# Substitutions in a nanobody modeled against sigma-70

The target was the RNA polymerase sigma-70 factor from Bacteroidaceae, possibly a single domain of it.

Target sequence: MFKTSELEELFKENYDALCMFSMHYVEGFEAAEDIVMDSFSKLYEKVSAGEKIVSPKLYLYQMTKNASIDYVRKKLNLSPIVWRVPSGCLKPRWMS

Starting nanobody, numbered sequentially along the chain: EVQLVESGGGLVQAGGSLRLSCVASGITLSLNFLAWYRQPPGNERDWVATIFLSAQMLADSVKGRFTVSRDNAKNTLYLQMNSLEPEDTATYYCWDRKRKIWGQGTLVTVSS

Structure prediction before any mutation:
Amino acid sequence: MFKTSELEELFKENYDALCMFSMHYVEGFEAAEDIVMDSFSKLYEKVSAGEKIVSPKLYLYQMTKNASIDYVRKKLNLSPIVWRVPSGCLKPRWMS
Amino acid sequence: EVQLVESGGGLVQAGGSLRLSCVASGITLSLNFLAWYRQPPGNERDWVATIFLSAQMLADSVKGRFTVSRDNAKNTLYLQMNSLEPEDTATYYCWDRKRKIWGQGTLVTVSS
Repeated sequence: MFKTSELEELFKENYDALCMFSMHYVEGFEAAEDIVMDSFSKLYEKVSAGEKIVSPKLYLYQMTKNASIDYVRKKLNLSPIVWRVPSGCLKPRWMS
Repeated sequence: EVQLVESGGGLVQAGGSLRLSCVASGITLSLNFLAWYRQPPGNERDWVATIFLSAQMLADSVKGRFTVSRDNAKNTLYLQMNSLEPEDTATYYCWDRKRKIWGQGTLVTVSS
């Protein structure tokens, strides 16, 4: 049974790759990071609730893909576009 | 409703140490993806460290000198800064990535 103690190693090993994967769909690294962090948070909640996750890495990629597509759909469906000023943009570790 | 408040900044000589605190209200830190950033005077904000559960990731410039930890009972994130250099002078911010909330910042000045 996959446990919350194993999530730390999964995060270290896969965070950067999942962000790069999300960027096939979304523009801007900040959006990709938000999506990937949300995916890890959801996995944590499921594992903590006792759900059996057979292939956690594949599950993360599936969640990240679905969330990335949903992000793009929501962006395209916004009536007036209100851009966010990137003055608060944050450099990810791997881009500096 | 959700707030992050940094403290512990100040003036310190090169080679010294400081411990910064980020107290969170309205959220449970065990479920948050929190990070430390810093903004040197006249420059853009740079990533310093991220914590997820017990895992920490650190910027290359601070590896071996800084560590990140948390105290869930106090809803507090810590940044322990050792062997400080003048280049570490900056306003340090706590960031909750999920909620996109910044703290107000705490100024660290490292002098020779």

All structures and binding effects below came from computation rather than measurement.

## CDR3 and the neighboring loops

The first design carried R97G in the binder's CDR3. The starting nanobody, which served as the current lead, could not be placed reliably on the target, so its residues had no assignable contacts. With R97G, the complex was predicted to form about as readily. Placement remained uncertain, and the lead was kept.

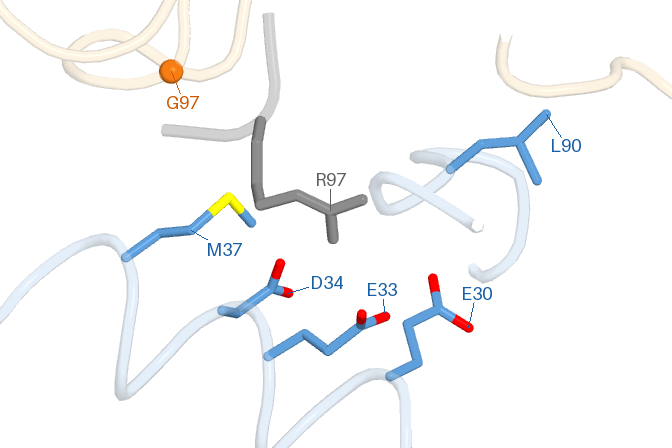
R97G near target E33, D34 and M37, with the old side chain in gray, the new one in orange and target residues in blue. Only one of the repeated predictions is pictured each time, with dashes for its possible hydrogen bonds; the text goes by what most predictions agree on, which may be fewer bonds.

F52L replaced an aromatic ring in CDR2 with a smaller aliphatic side chain. The model indicated that this binder may well bind less avidly than the lead. Lost hydrophobic surface was a possible cause, but there was no dependable pose to confirm it.

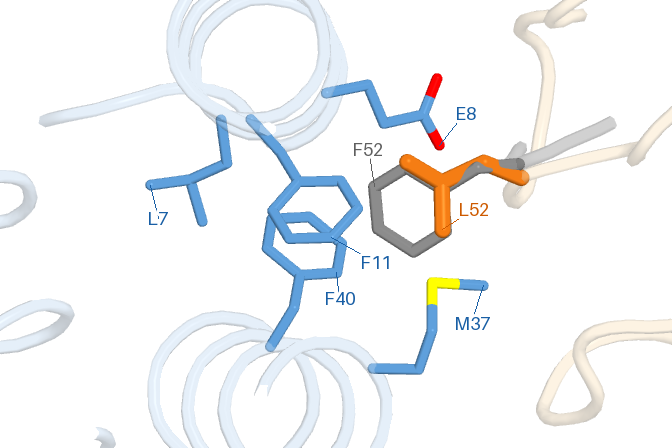
F52L near target L7, F11 and F40.

F52E introduced a charge at the same position, alongside L58Y in CDR2. The modeled complex suggested that the pair loosened binding. The binding mode was again unresolved, leaving the result unexplained.

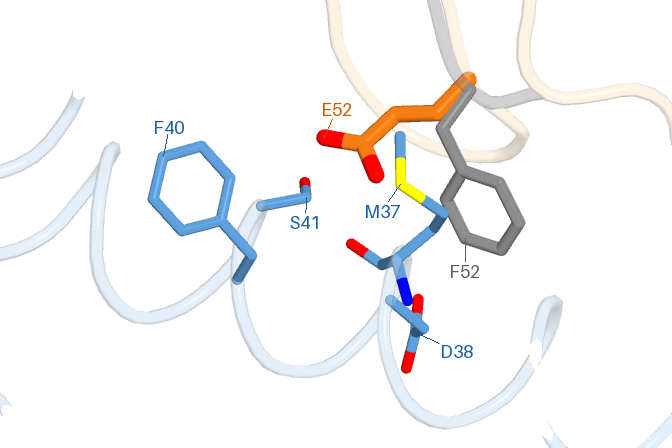
F52E near target M37, D38 and F40, with the earlier binder superposed on the new pose.

F33Y added a hydroxyl in CDR1, while R97V removed a charge from CDR3. In this variant, predicted recognition of the target was poorer. No reliable contacts emerged to implicate either substitution, and the starting nanobody remained the lead.

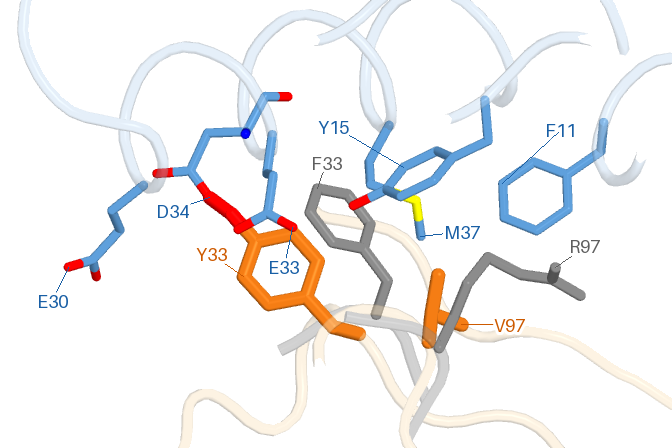
F33Y and R97V near target F11, Y15, D34 and M37, with the earlier binder superposed on the new pose.

## The CDR1 and CDR2 surface

L34S in CDR1 and M57R in CDR2 replaced two hydrophobic residues with polar ones. The complex was predicted to form more readily, and this design became the current lead. It adopted a defined pose in which binder R57 lay against target F11 and Y15 and formed a salt bridge with target D16. Arginine plausibly suited this site because its long stem can cover aromatic rings while its tip reaches a carboxylate. Binder S34 made no consistent target contact, but an indirect effect on the loop could not be excluded.

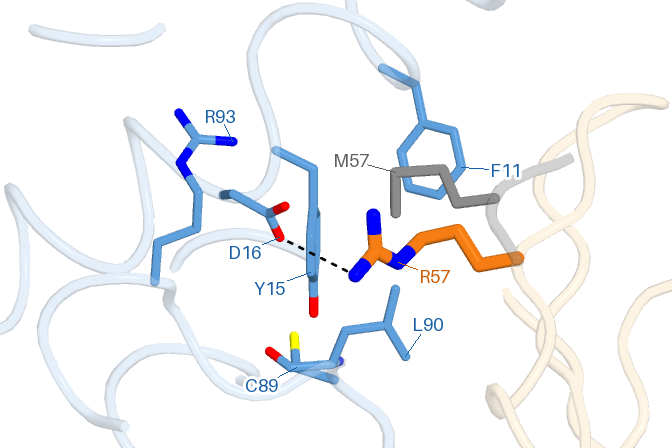
M57R near target F11, Y15 and D16.

R57Q removed the charge that paired with target D16. It came with K98R in CDR3, where the lysine had only grazed target E45. Predicted avidity fell sharply relative to the lead, and the binder no longer had a well-defined position. Loss of the D16 salt bridge was a reasonable explanation, although K98R may have contributed.

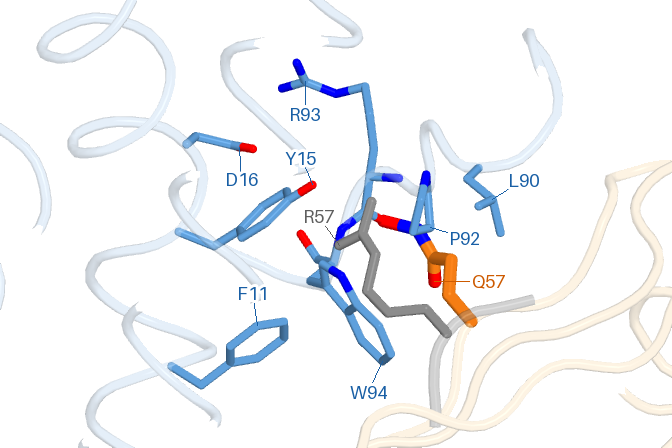
R57Q near target F11, Y15 and D16.

F33K and A55T were tested together. Binder F33 had rested on target F11, M37 and F40, and binder A55 in CDR2 on target E8, F11 and K12. Modeling suggested that the pair greatly loosened binding, and it yielded no trustworthy pose. Lysine may have placed a charge against a hydrophobic patch, or threonine may have crowded a space that fitted alanine.

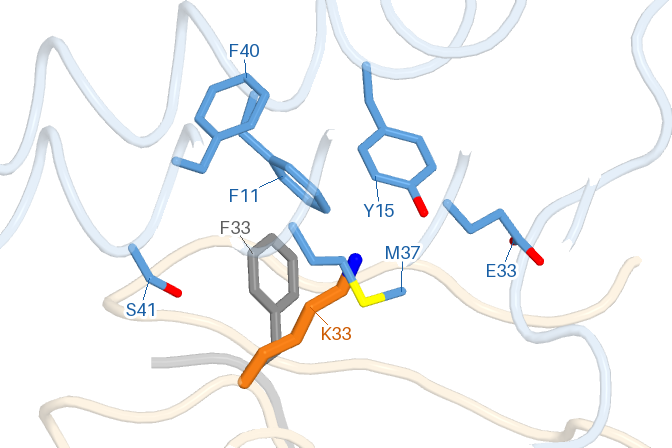
F33K near target F11, M37 and F40, with the variant superposed on the earlier design's pose.

## CDR3 and the acidic patch

R97Y replaced an arginine that formed salt bridges with target D34 and D38, hydrogen-bonded to the D34 backbone and packed against D34 and M37. Predicted recognition was essentially intact, and the lead was unchanged. In a shifted pose, the tyrosine covered target D34, M37 and D38 and hydrogen-bonded to D38. These contacts apparently compensated for the salt bridges, suggesting that a positive charge was not essential here.

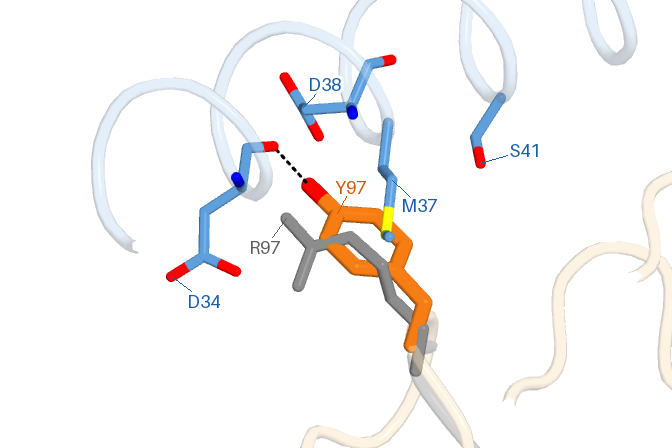
R97Y near target D34, M37 and D38.

R97W was next combined with S54R in CDR2, where the serine had hydrogen-bonded to target E8 through both backbone and side chain. The complex was predicted to form less readily. Binder R54 kept the backbone bond but otherwise only leaned on E8, while W97 touched target E33, D34 and M37 without polar bonds. The pose shifted, bringing binder F33 to target S41, binder T50 to target M37 and binder K100 into a salt bridge with target D38. These additions apparently did not offset the polar interactions lost at the substituted sites.

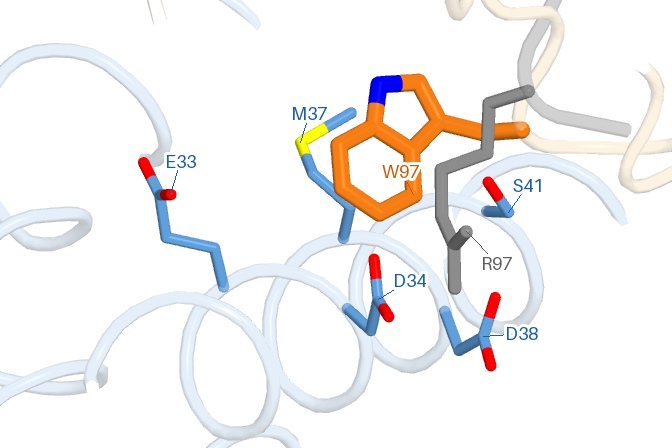
R97W near target E33, D34, M37 and D38.

## The loops around target E8 and Y44

N32S in CDR1 and L53S in CDR2 shortened two side chains. Binder N32 had touched target S41, and binder L53 had spanned target T4, L7, E8 and Y44. With both substitutions, the binder was expected to bind far less avidly, and its placement became uncertain. Serine probably could not cover the surface that leucine had, although shortening N32 may have mattered too.

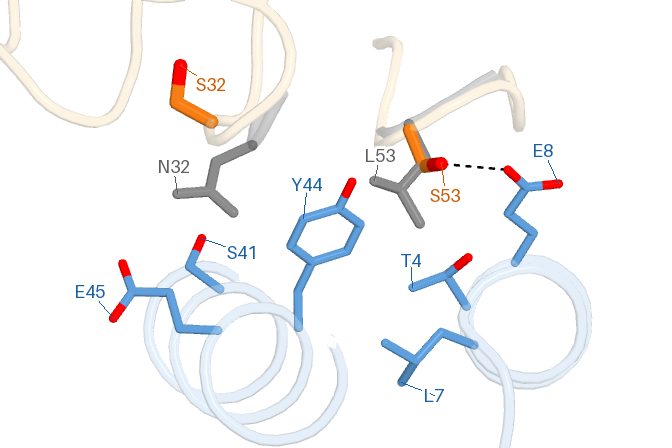
N32S and L53S near target L7, E8, S41 and Y44.

L53F instead enlarged that leucine, and S54T added a methyl group to the adjacent serine that bonded to target E8. The modeled complex suggested looser binding than with the lead. The pose moved, and F53 retained target T4 and Y44 but lost L7 and E8. Binder T54 still hydrogen-bonded to E8, though no longer through its backbone, and binder R97 gained packing against target D38. A poorer fit around E8, caused by either substitution, was a likely reason.

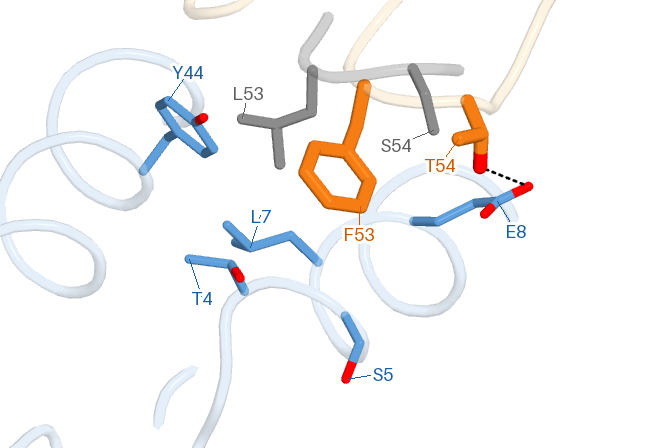
L53F and S54T near target T4, L7, E8 and Y44.

F33M and R57G changed two binder residues that shared target F11: the phenylalanine also contacted target M37 and F40, and the arginine target Y15 and D16. Predicted recognition was much poorer, with no settled binding mode. Glycine could supply neither the packing nor the charge of arginine. This was consistent with the R57Q design, though neither isolated position 57.

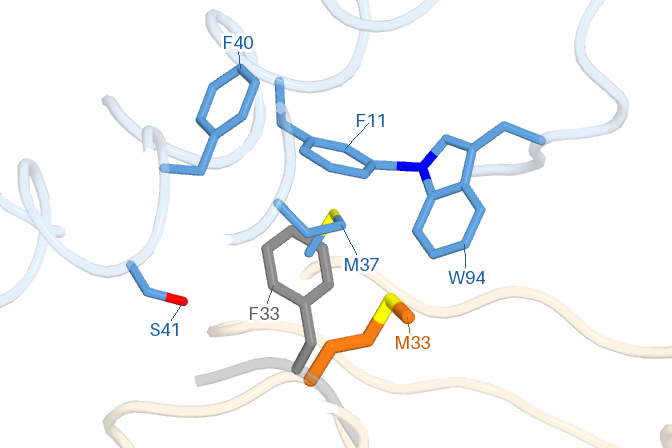
F33M near target F11, M37 and F40.

L53W enlarged the residue facing target T4, L7, E8 and Y44, while R97K altered the one paired with target D34 and D38. The complex was predicted to form far less readily and could not be modeled with confidence. Tryptophan may have been too bulky, or lysine may have failed to reproduce arginine's hydrogen bonding despite keeping its charge. The L34S/M57R design remained the lead.

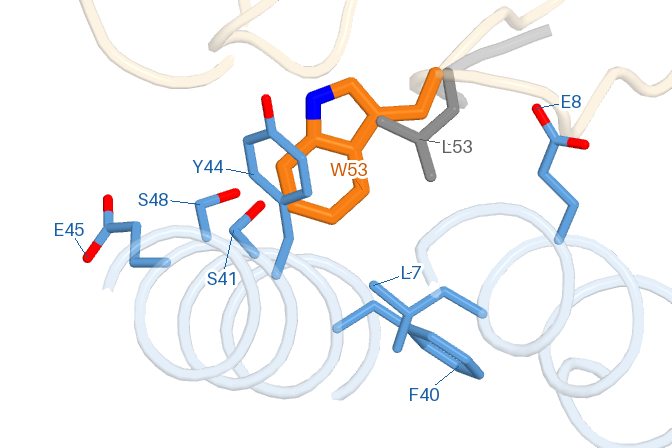
L53W near target L7, E8 and Y44, with the variant superposed on the earlier design's pose.

## The face bearing target M37, S41 and Y44

L31N and F33I both lay in CDR1, where the leucine had touched target Y44 and the phenylalanine target F11, M37 and F40. The model indicated that this binder may well bind more avidly, and it became the current lead. N31 stayed on target Y44, while I33 retained only M37. The pose shifted, and binder L53 lost target T4 and Y44. However, the unchanged binder N32 gained hydrogen bonds to the target S41 backbone and E45, along with packing against Y44. The pair may therefore have helped by reseating CDR1, although neither substitution could be credited alone.

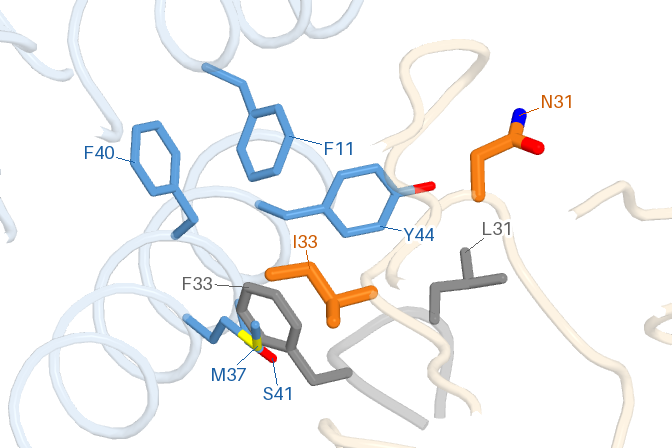
L31N and F33I near target F11, M37, F40 and Y44.

N32W replaced that asparagine, which bonded to target S41 and E45. It was paired with F52L, at a binder residue that lay against target L7, F11, F40 and Y44. The modeled complex suggested much looser binding than with the lead. W32 still touched S41 and Y44 but made none of the hydrogen bonds, and binder L52 and N31 both lost Y44. In the altered pose, binder framework residue Y37 bonded to target E33, and binder W47 met target Y15 and F29. These contacts apparently could not replace those lost around S41 and Y44. F52L had also been unfavorable alone in the starting nanobody.

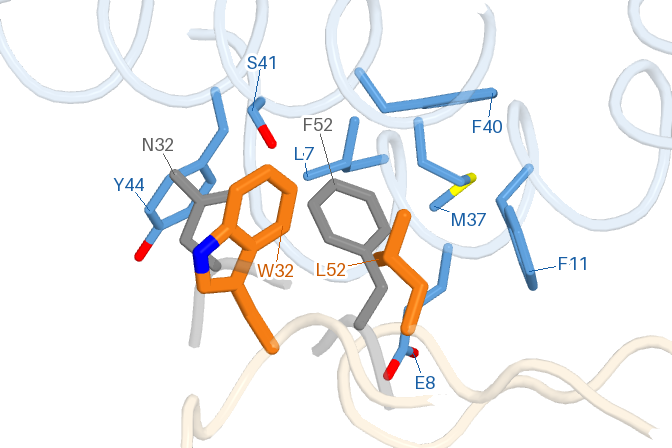
N32W and F52L near target F11, F40, S41 and Y44.

L53Y replaced a leucine that, in the current lead, touched only target L7 and E8. Predicted recognition was better, and the substitution was carried forward. Y53 kept both contacts and also reached target Y44. Binder S30 gained contact with target Y44, binder I33 with target F40 and binder F52 with target E8, while binder K100 lost a salt bridge to target D38. The ring probably helped by spanning the gap between L7 and Y44. Aromaticity alone was not an established explanation, since phenylalanine and tryptophan had fared poorly here, albeit with other substitutions and the earlier CDR1.

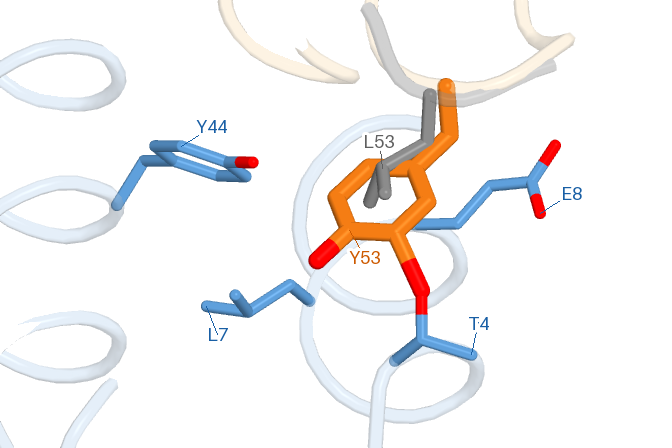
L53Y near target L7, E8 and Y44.

## The overall interface

The best design carried L31N, F33I, L34S, L53Y and M57R. It had a confidently modeled interface and was predicted to bind far better than the starting nanobody.

Final sequence: EVQLVESGGGLVQAGGSLRLSCVASGITLSNNISAWYRQPPGNERDWVATIFYSAQRLADSVKGRFTVSRDNAKNTLYLQMNSLEPEDTATYYCWDRKRKIWGQGTLVTVSS

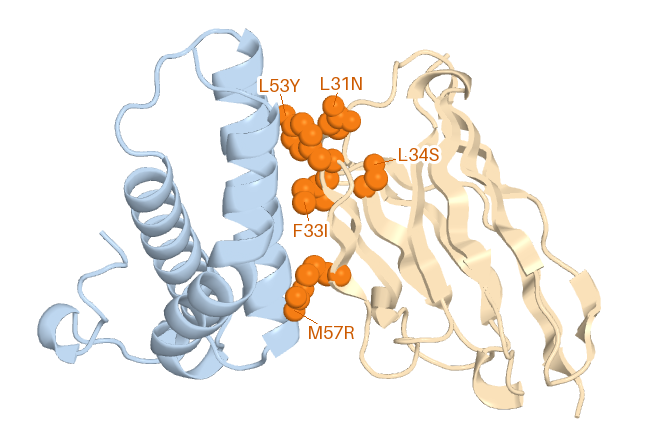
The whole final complex, with the target in pale blue, the binder in pale orange and side chains that differ from the start as orange spheres.

The predictions favored hydrophobic coverage of the helical surface formed by target L7, F11, M37, F40 and Y44. On the binder, this meant isoleucine at 33, phenylalanine at 52 and tyrosine at 53. Around that core, they favored N32 for hydrogen bonds to target S41 and E45, N31 against target Y44, and the small S54 and A55 beside target E8. Binder R57 supplied both length and positive charge for target F11, Y15 and D16. In CDR3, K98 paired with target E45 and R97 with target D34 and D38, although tyrosine served about equally at 97 in an earlier lead.

The predictions argued against shrinking binder F52, removing R57, placing a charge at 33 or 52, replacing N32, enlarging S54 or A55, and using serine or tryptophan at 53. Apart from F52L, these cautions rested on paired substitutions, so they applied most firmly to the combinations tested.